Side-chain changes in a minibinder against a bacterial DUF3224 domain-containing protein

The site on this bacterial DUF3224 domain-containing protein posed a problem of mixed chemistry. It consisted largely of strands, with hydrophobic side chains among threonines, arginines and aspartates, so a partner had to cover nonpolar surface while accommodating nearby charges. Every structure and outcome described here was computed rather than measured.

Target sequence: MDLSHPDGTGTVTITGVTIDEAGITYNFEGPIEGYGTAYITQYWRPVDAEKSRGTMEGEARILFDDGTLAASPLRGTFRRDGTSAKLYFTDSVSNGDMNFVSWDVDFIGKNVTVKYFSLNS

Starting binder, 70 residues: MEEKELTLEEALKYLDVEDPFQFFQAVDDALAKGYIILEITDDYLELEEPNGKIVRYDLKTKEFEVIKEN

Structure prediction before any mutation:
């Protein structure tokens, strides 16, 4: 599959930020094309002194329009650049889907552009 | 897939990263080994090793380039 053509896109927004000494918990929600409404929690743990990059672990719940609920663990990395961040991660959805996912985060606007690349097609 | 643990470099050599399934597995393997994914494009993966070394893997030639030594 060509990495330049995502299988779907979405927009999620930052709805919560909890900061502790070791990292930051972010909450997100929003629609993702081909899925329903996603509710996502991620924990970002920096690996450098400037806290500019590190690991991400998370969980997603996807509520489809028909009321079906899917779930996925998330695992990946983040890299911050000023007021933006880039994430790369994989998911394994309880409905059997597996995706490679790319996020572009705008912290000031609290917006995330989601691109996913499905193994199912 | 593999019965013994390979380094990321060894695993990538054996996988066709143009195959979506194998690409997903390569990314997942890098994450499991503690790599930070700095950039992914159609042409390369740029990765930071846990020790701070940065490498770029050319997805077409399957060759590694060291961008920064640790």
């Amino acid at each position: 599959m060509d990495l330049s053509h995502p299988d779907g896109t979405g927009t999620v927004t930052i709805t919560g930020v909890t900061i502790d000494e070791a990292g930051i918990t972010y909450n997100f929600e929003g629609p993702i094309e081909g899925y329903g409404t996603a509710y996502i929690t991620q924990y970002w743990r920096p690996v450098d002194a400037e806290k500019s990059r590190g690991t991400m672990e998370g969980e997603a719940r996807i509520l489809f329009d028909d009321g079906t609920l899917a779930a996925s663990p998330l695992r990946g990395t983040f890299r911050r650049d000023g007021t933006s961040a880039k994430l790369y991660f994989t998911d394994s959805v309880s409905n059997g889907d597996m995706n490679f996912v790319s996020w572009d985060v705008d912290f000031i606007g609290k917006n995330v552009t989601v691109k996913y690349f499905s193994l199912n097609s | 897939m593999e019965e013994k643990e390979l380094t990321l470099e060894e695993a990538l050599k054996y996988l066709d990263v143009e195959d979506p399934f194998q690409f997903f597995q390569a990314v997942d393997d890098a994450l499991a080994k503690g790599y930070i994914i700095l950039e992914i494009t159609d042409d390369y993966l740029e990765l930071e090793e846990p020790n701070g070394k940065i490498v770029r893997y050319d997805l077409k030639t399957k060759e590694f380039e060291v961008i920064k030594e640790n």

The starting binder used its second helix to cover target T90, M98, F100 and L119, while its first strand hydrogen-bonded to target T77, R79 and Y88. All mutations were in the binder, and each variant was compared with its parent, the best design up to that point.

The first variant was F23R/E48S. Helical F23 had rested on target F100, and E48, in the second strand, had formed a salt bridge with target R53. Predicted affinity decreased, and the starting design remained the parent. No reliable binding geometry emerged. Losing an aromatic contact, an ion pair or both could have been responsible.

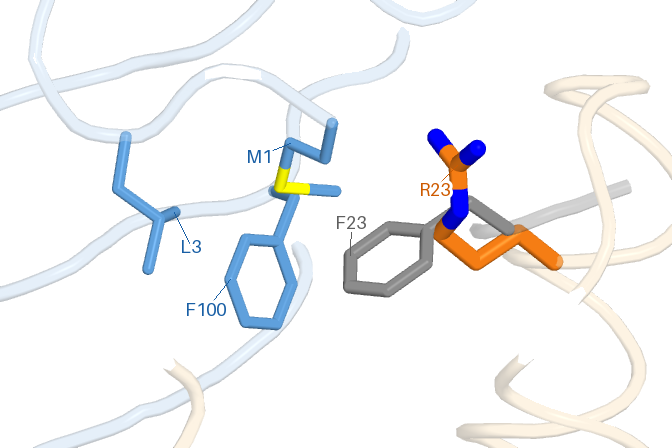
F23R near target M1, L3 and F100, with the old side chain gray, the new one orange and target residues blue, as in all close-ups. In every panel, a dashed line is a polar contact in that particular model; the discussion ignores those that don't recur across predictions.

P20E/F23Y/A32M altered three helical positions: F23 on target F100, P20 grazing target M1 and L119, and A32 grazing target R75. The modelled association seemed to deteriorate, and the variant was dropped. Its placement was uncertain, so the added charge, hydroxyl and bulk could not be judged separately.

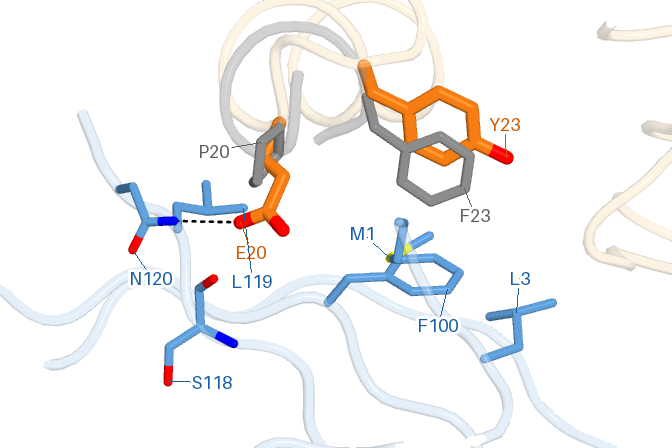
P20E and F23Y near target M1, L3, F100 and L119.

V27R replaced a helical valine that lay against target T90 and F100. The prediction was a greatly impaired binder, and valine was retained. The complex could not be modelled with confidence. A long, charged side chain probably fitted poorly into this snug, largely nonpolar space near target R75.

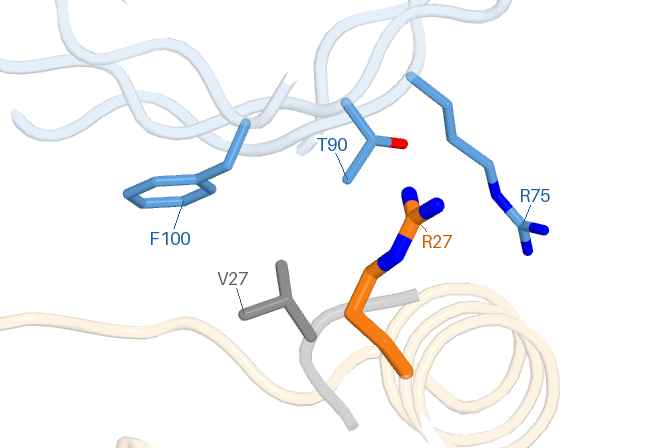
V27R, laid onto the parent's pose, with target R75, T90 and F100.

P20E/I36V combined glutamate at the lightly contacting proline with shortening of I36, a first-strand residue touching target V47, G54 and T77. Predicted binding was reduced, and neither mutation was kept. No dependable arrangement was found. Valine may have left a gap, or glutamate may have been repelled by target D7.

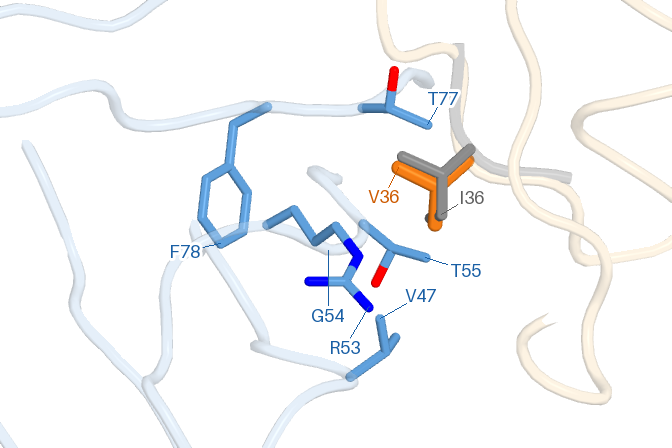
I36V near target V47, G54 and T77.

P20K/A32S changed two residues at the margins of the helix contact, beside target M1 and L119 and target R75, respectively. The computed change in binding was an increase, and this variant became the parent. K20 lay against target M1 and formed a salt bridge with target D7, whereas S32 still only brushed R75. Binder D28 gained a salt bridge and a backbone hydrogen bond with R75, and binder L31 packed against that arginine. The new ion pairs plausibly helped, although neither mutation was tested alone.

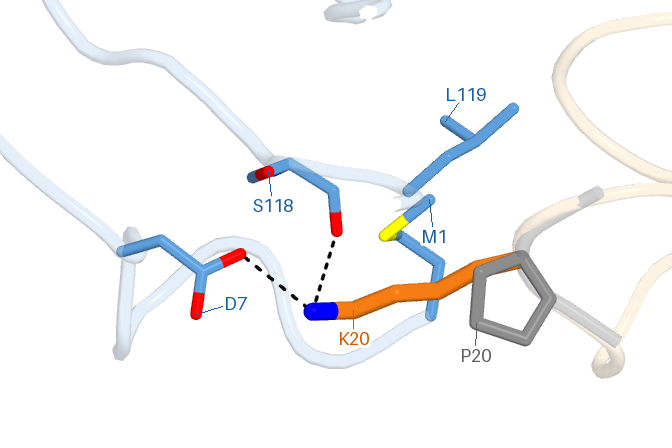
P20K with target M1, D7, S118 and L119.

I36L/I40V altered two first-strand isoleucines. I36 had touched target V47, G54 and T77, while I40 had packed against target L3, Y88 and F100. The complex was predicted to be more stable, and both mutations were carried forward. L36 exchanged V47 for target R53, and V40 preserved its contacts, including a backbone hydrogen bond to Y88. Binder K20 lost its packing on target M1, and binder L38 its backbone bond to target R79. Leucine, which branches farther from the backbone, may have fitted better over G54.

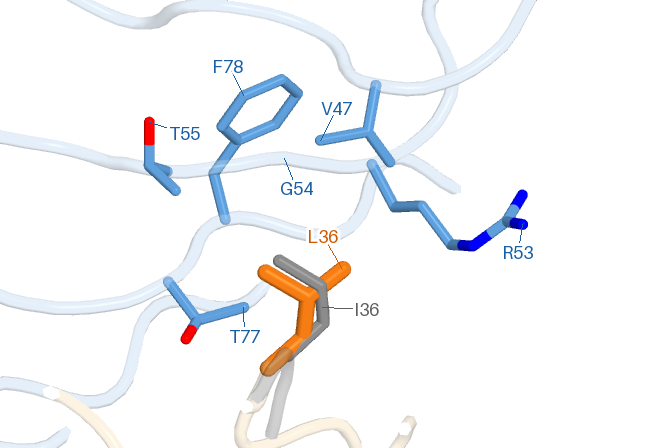
I36L with target V47, R53, G54 and T77.

D42E lengthened a loop aspartate that touched target L3, hydrogen-bonded to its backbone and lay near the like charge of target D2. Predicted affinity was essentially maintained, and the parent stayed. E42 kept the packing but lost the hydrogen bond, which was apparently of little importance. The two negative charges remained close.

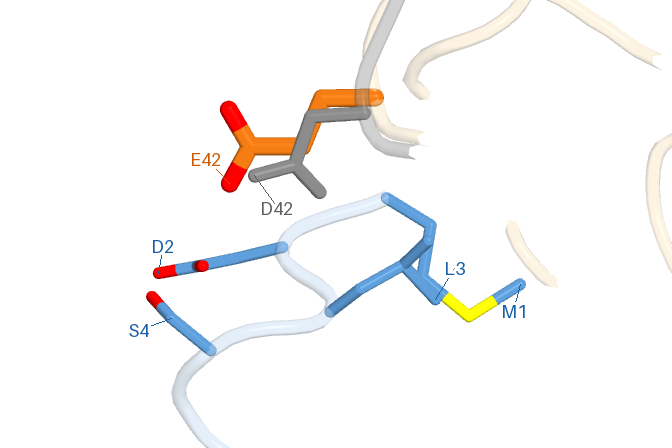
D42E beside target D2 and L3.

D28N/L36I neutralized the helical aspartate bonded to target R75 and T90, and reverted the leucine lying on target R53, G54 and T77. The association appeared to weaken in the prediction, so both were discarded. N28 still bonded to T90 but lost its links to R75, I36 shifted from R53 back to target V47, and binder F21 left target L119. Either the missing charge or the altered branching could have accounted for the decline.

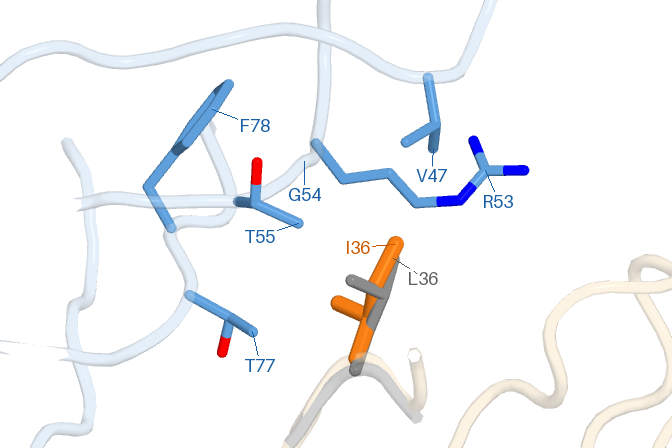
L36I with target V47, R53, G54 and T77.

L31A/E48W trimmed the helical leucine covering target R75 and G76 and replaced the glutamate paired with target R53. The computed verdict was a severely impaired binder, leaving the parent in place. No trustworthy pose was obtained. Alanine presumably left surface uncovered, while tryptophan added bulk without offsetting the arginine's charge.

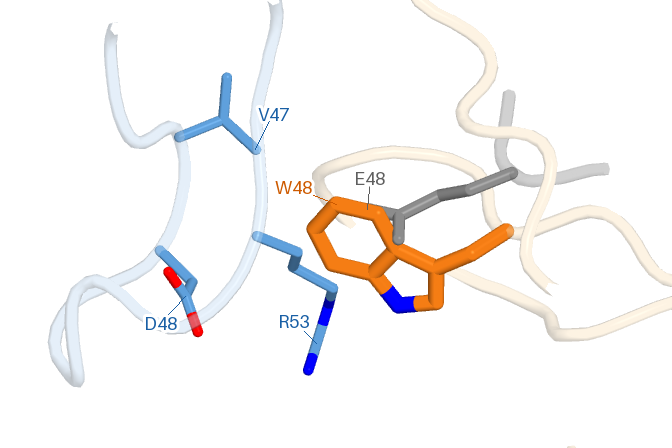
E48W near target V47, D48 and R53.

F21I/L38G changed the helical residue contacting target L119 and the strand residue contacting target R79. Predicted binding was sharply reduced, and the variant was set aside. Its docking was unresolved. Glycine removes side-chain packing and tends to destabilize strands, making L38G a plausible but unproven cause.

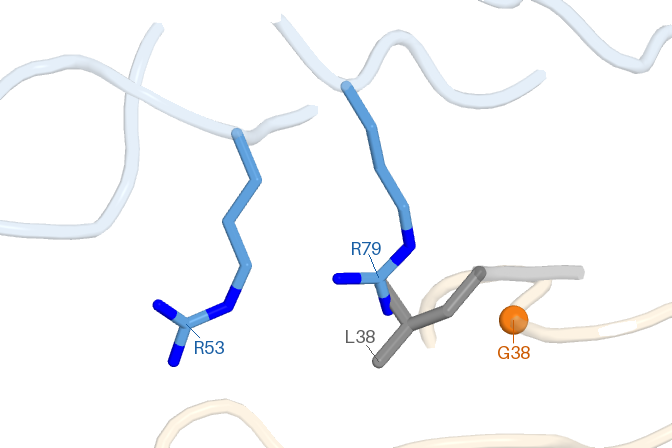
L38G near target R53 and R79.

E18I/K20N/T41M replaced two loop residues that skimmed target M1 and L3, respectively, and the lysine bonded to target D7 and the backbone of target S118. Computed binding showed a large decrease, and none was retained. I18 made no persistent contact, and M41 remained peripheral. N20 kept the S118 bond and touched target M1 and L119, but could not form the salt bridge, a likely part of the cost. Binder D28 also lost its backbone bond with target R75.

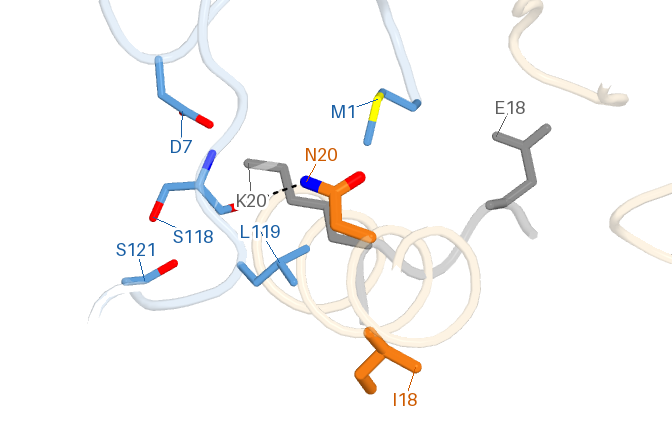
K20N and E18I with target M1, D7, S118 and L119.

D28E added one methylene to the aspartate that paired with target R75 and hydrogen-bonded to target T90. The resulting complex was expected to be more stable, and it became the parent. E28 kept both interactions and added packing against T90, though the backbone bond with R75 disappeared. Binder L38 regained its backbone bond to target R79, while binder D42 stopped packing on target L3. The longer side chain probably covered the threonine better while still bonding to it.

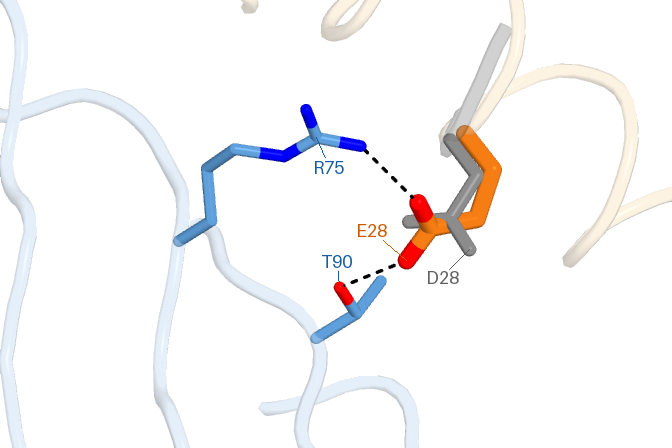
D28E with target R75 and T90.

E28D/I37V shortened that glutamate again, along with a strand isoleucine that packed on target Y88 and made a backbone bond to target T77. Predicted affinity held about level, and the parent was unchanged. D28 retained only the T90 hydrogen bond, and V37 only the T77 bond. New contacts may have compensated: binder L36 reached target T55, binder L38 packed on target R79, and binder E39 formed a salt bridge with R79.

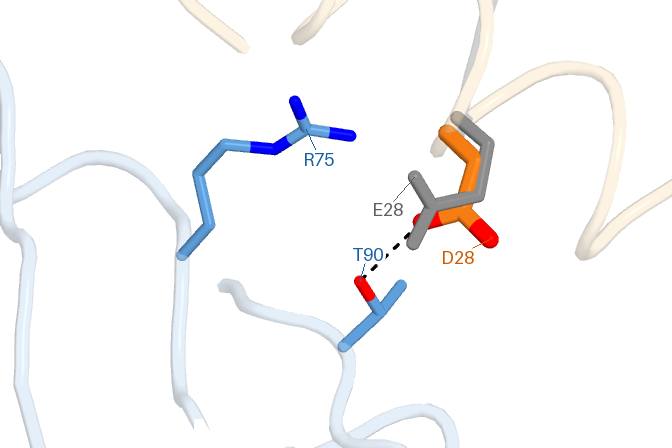
E28D with target R75 and T90.

L36W/I37T/E48W altered the leucine over target R53, G54 and T77, the isoleucine against target Y88, and the acidic partner of R53. The modelled association seemed to deteriorate greatly, and the variant was abandoned. No convincing complex formed. Two tryptophans may have crowded the region around R53, while threonine offered Y88 less nonpolar surface.

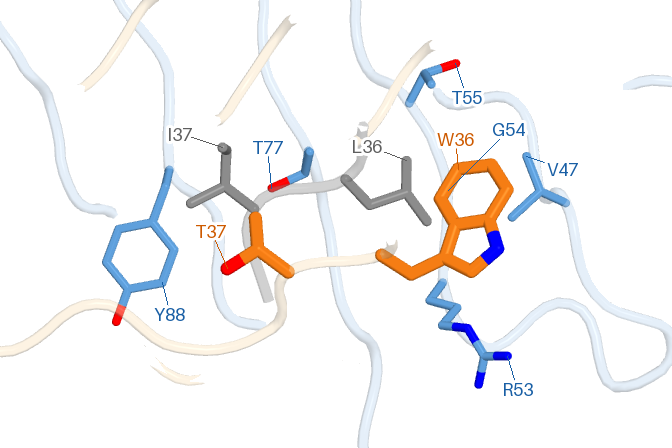
L36W and I37T near target R53, G54, T77 and Y88.

E28D/D42Y shortened the glutamate on target R75 and T90 and replaced the loop aspartate beside target D2 and L3. The binder was predicted to be impaired, so the parent stood. D28 kept the R75 salt bridge but lost T90. Y42 packed on D2 and made a main-chain hydrogen bond with target M1 in place of the bond to L3. Relieving the charge repulsion apparently did not make up for the losses.

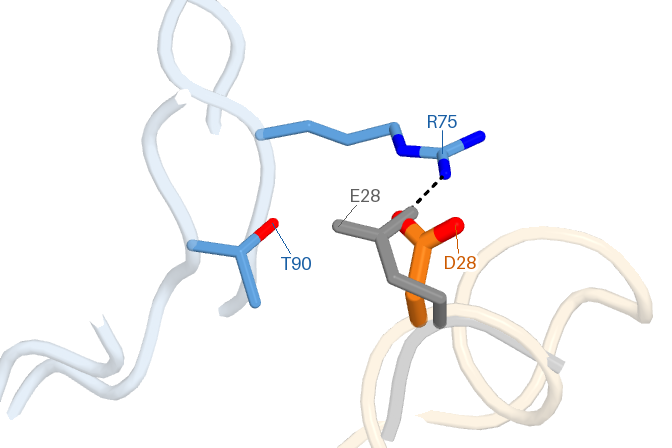
E28D near target R75 and T90.

L31I/L36I moved the branch point of two leucines, one on target R75 and G76 and the other on target R53, G54 and T77. Modelled binding was reduced, and both leucines stayed. I31 touched only G76, I36 again traded R53 for target V47, and binder E28 lost its salt bridge with R75. Leucine's shape probably reached the arginine side chains more readily.

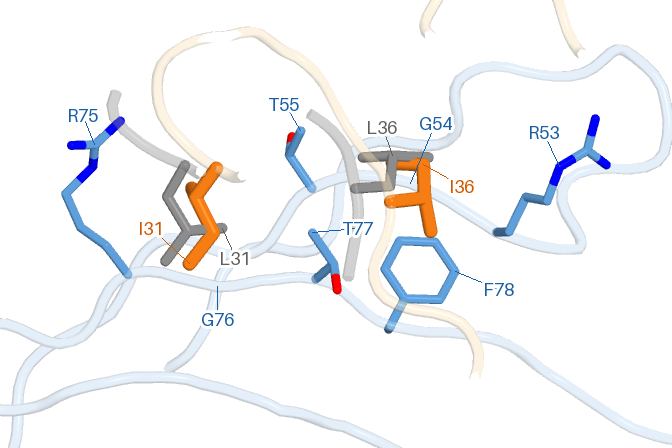
L31I and L36I with target R53, G54, R75, G76 and T77.

F23D replaced the ring that, in this parent, touched both target M1 and F100. The predicted effect was a decrease in binding, and phenylalanine was kept. D23 found no lasting partner. Binder K20 also lost its bonds to target D7 and S118, and binder E28 its salt bridge with target R75, suggesting that the ring helped to seat the whole helix.

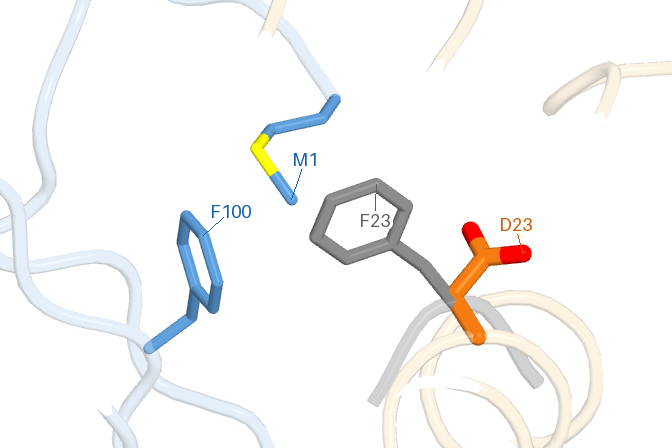
F23D near target M1 and F100.

V17F/F21E/Q25F changed a loop valine and a helical glutamine, neither in regular contact with the target, and the phenylalanine on target L119. The complex was predicted to be more stable, and all three were adopted. F17 made a main-chain hydrogen bond with target M1, E21 still packed on L119, and F25 grazed target M98 and L119. Binder L38 and D42 gained packing on target R79 and L3, respectively, and binder V40 a backbone bond to target Y88. The E28 salt bridge and the L38 backbone bond were lost. These scattered changes did not clearly explain the gain.

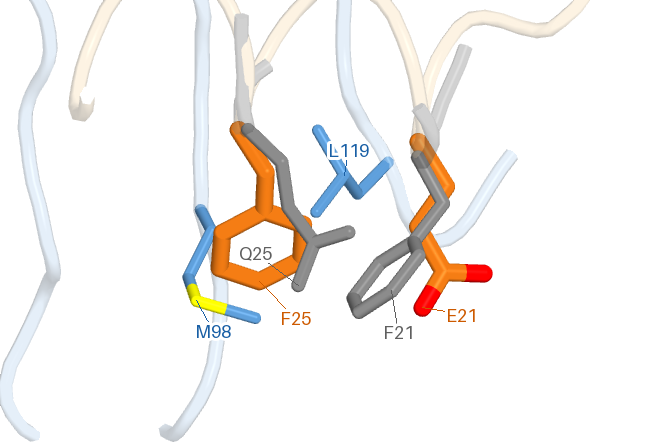
F21E and Q25F with target M98 and L119.

This variant, carrying V17F/P20K/F21E/Q25F/D28E/A32S/I36L/I40V, was the best overall. It had a confidently modelled interface and was predicted to bind far better than the starting design.

Final binder: MEEKELTLEEALKYLDFEDKEQFFFAVEDALSKGYLILEVTDDYLELEEPNGKIVRYDLKTKEFEVIKEN

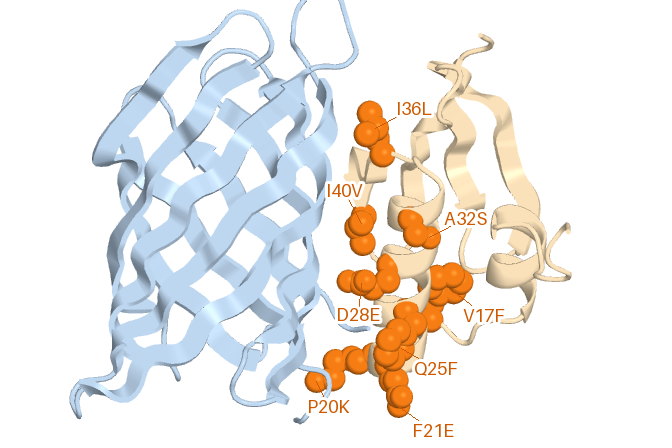
The final complex, with the target pale blue, the binder pale orange and side chains differing from the start shown as orange spheres.

Taken together, the predictions favored a nonpolar helix face, with binder F23, F24, V27 and L31 covering target F100, M98, T90 and G76. Introducing charge at 23 or 27 was unfavorable even without other mutations, whereas position 21 tolerated glutamate. The adjoining strand was best served by aliphatic residues, L36, I37, L38 and V40, with backbone hydrogen bonds to target T77 and Y88.

Around this core, the predictions favored lysine at binder position 20 for target D7, glutamate at 28 for target T90, and glutamate at 48 for target R53. The salt bridge from 28 to target R75 appeared dispensable, and position 42 accepted either acid. Changes to avoid, with the caveat that each was tested only in combination, included alanine or isoleucine at 31, β-branched residues or tryptophan at 36, glycine at 38, and loss of the charge at 20 or 48.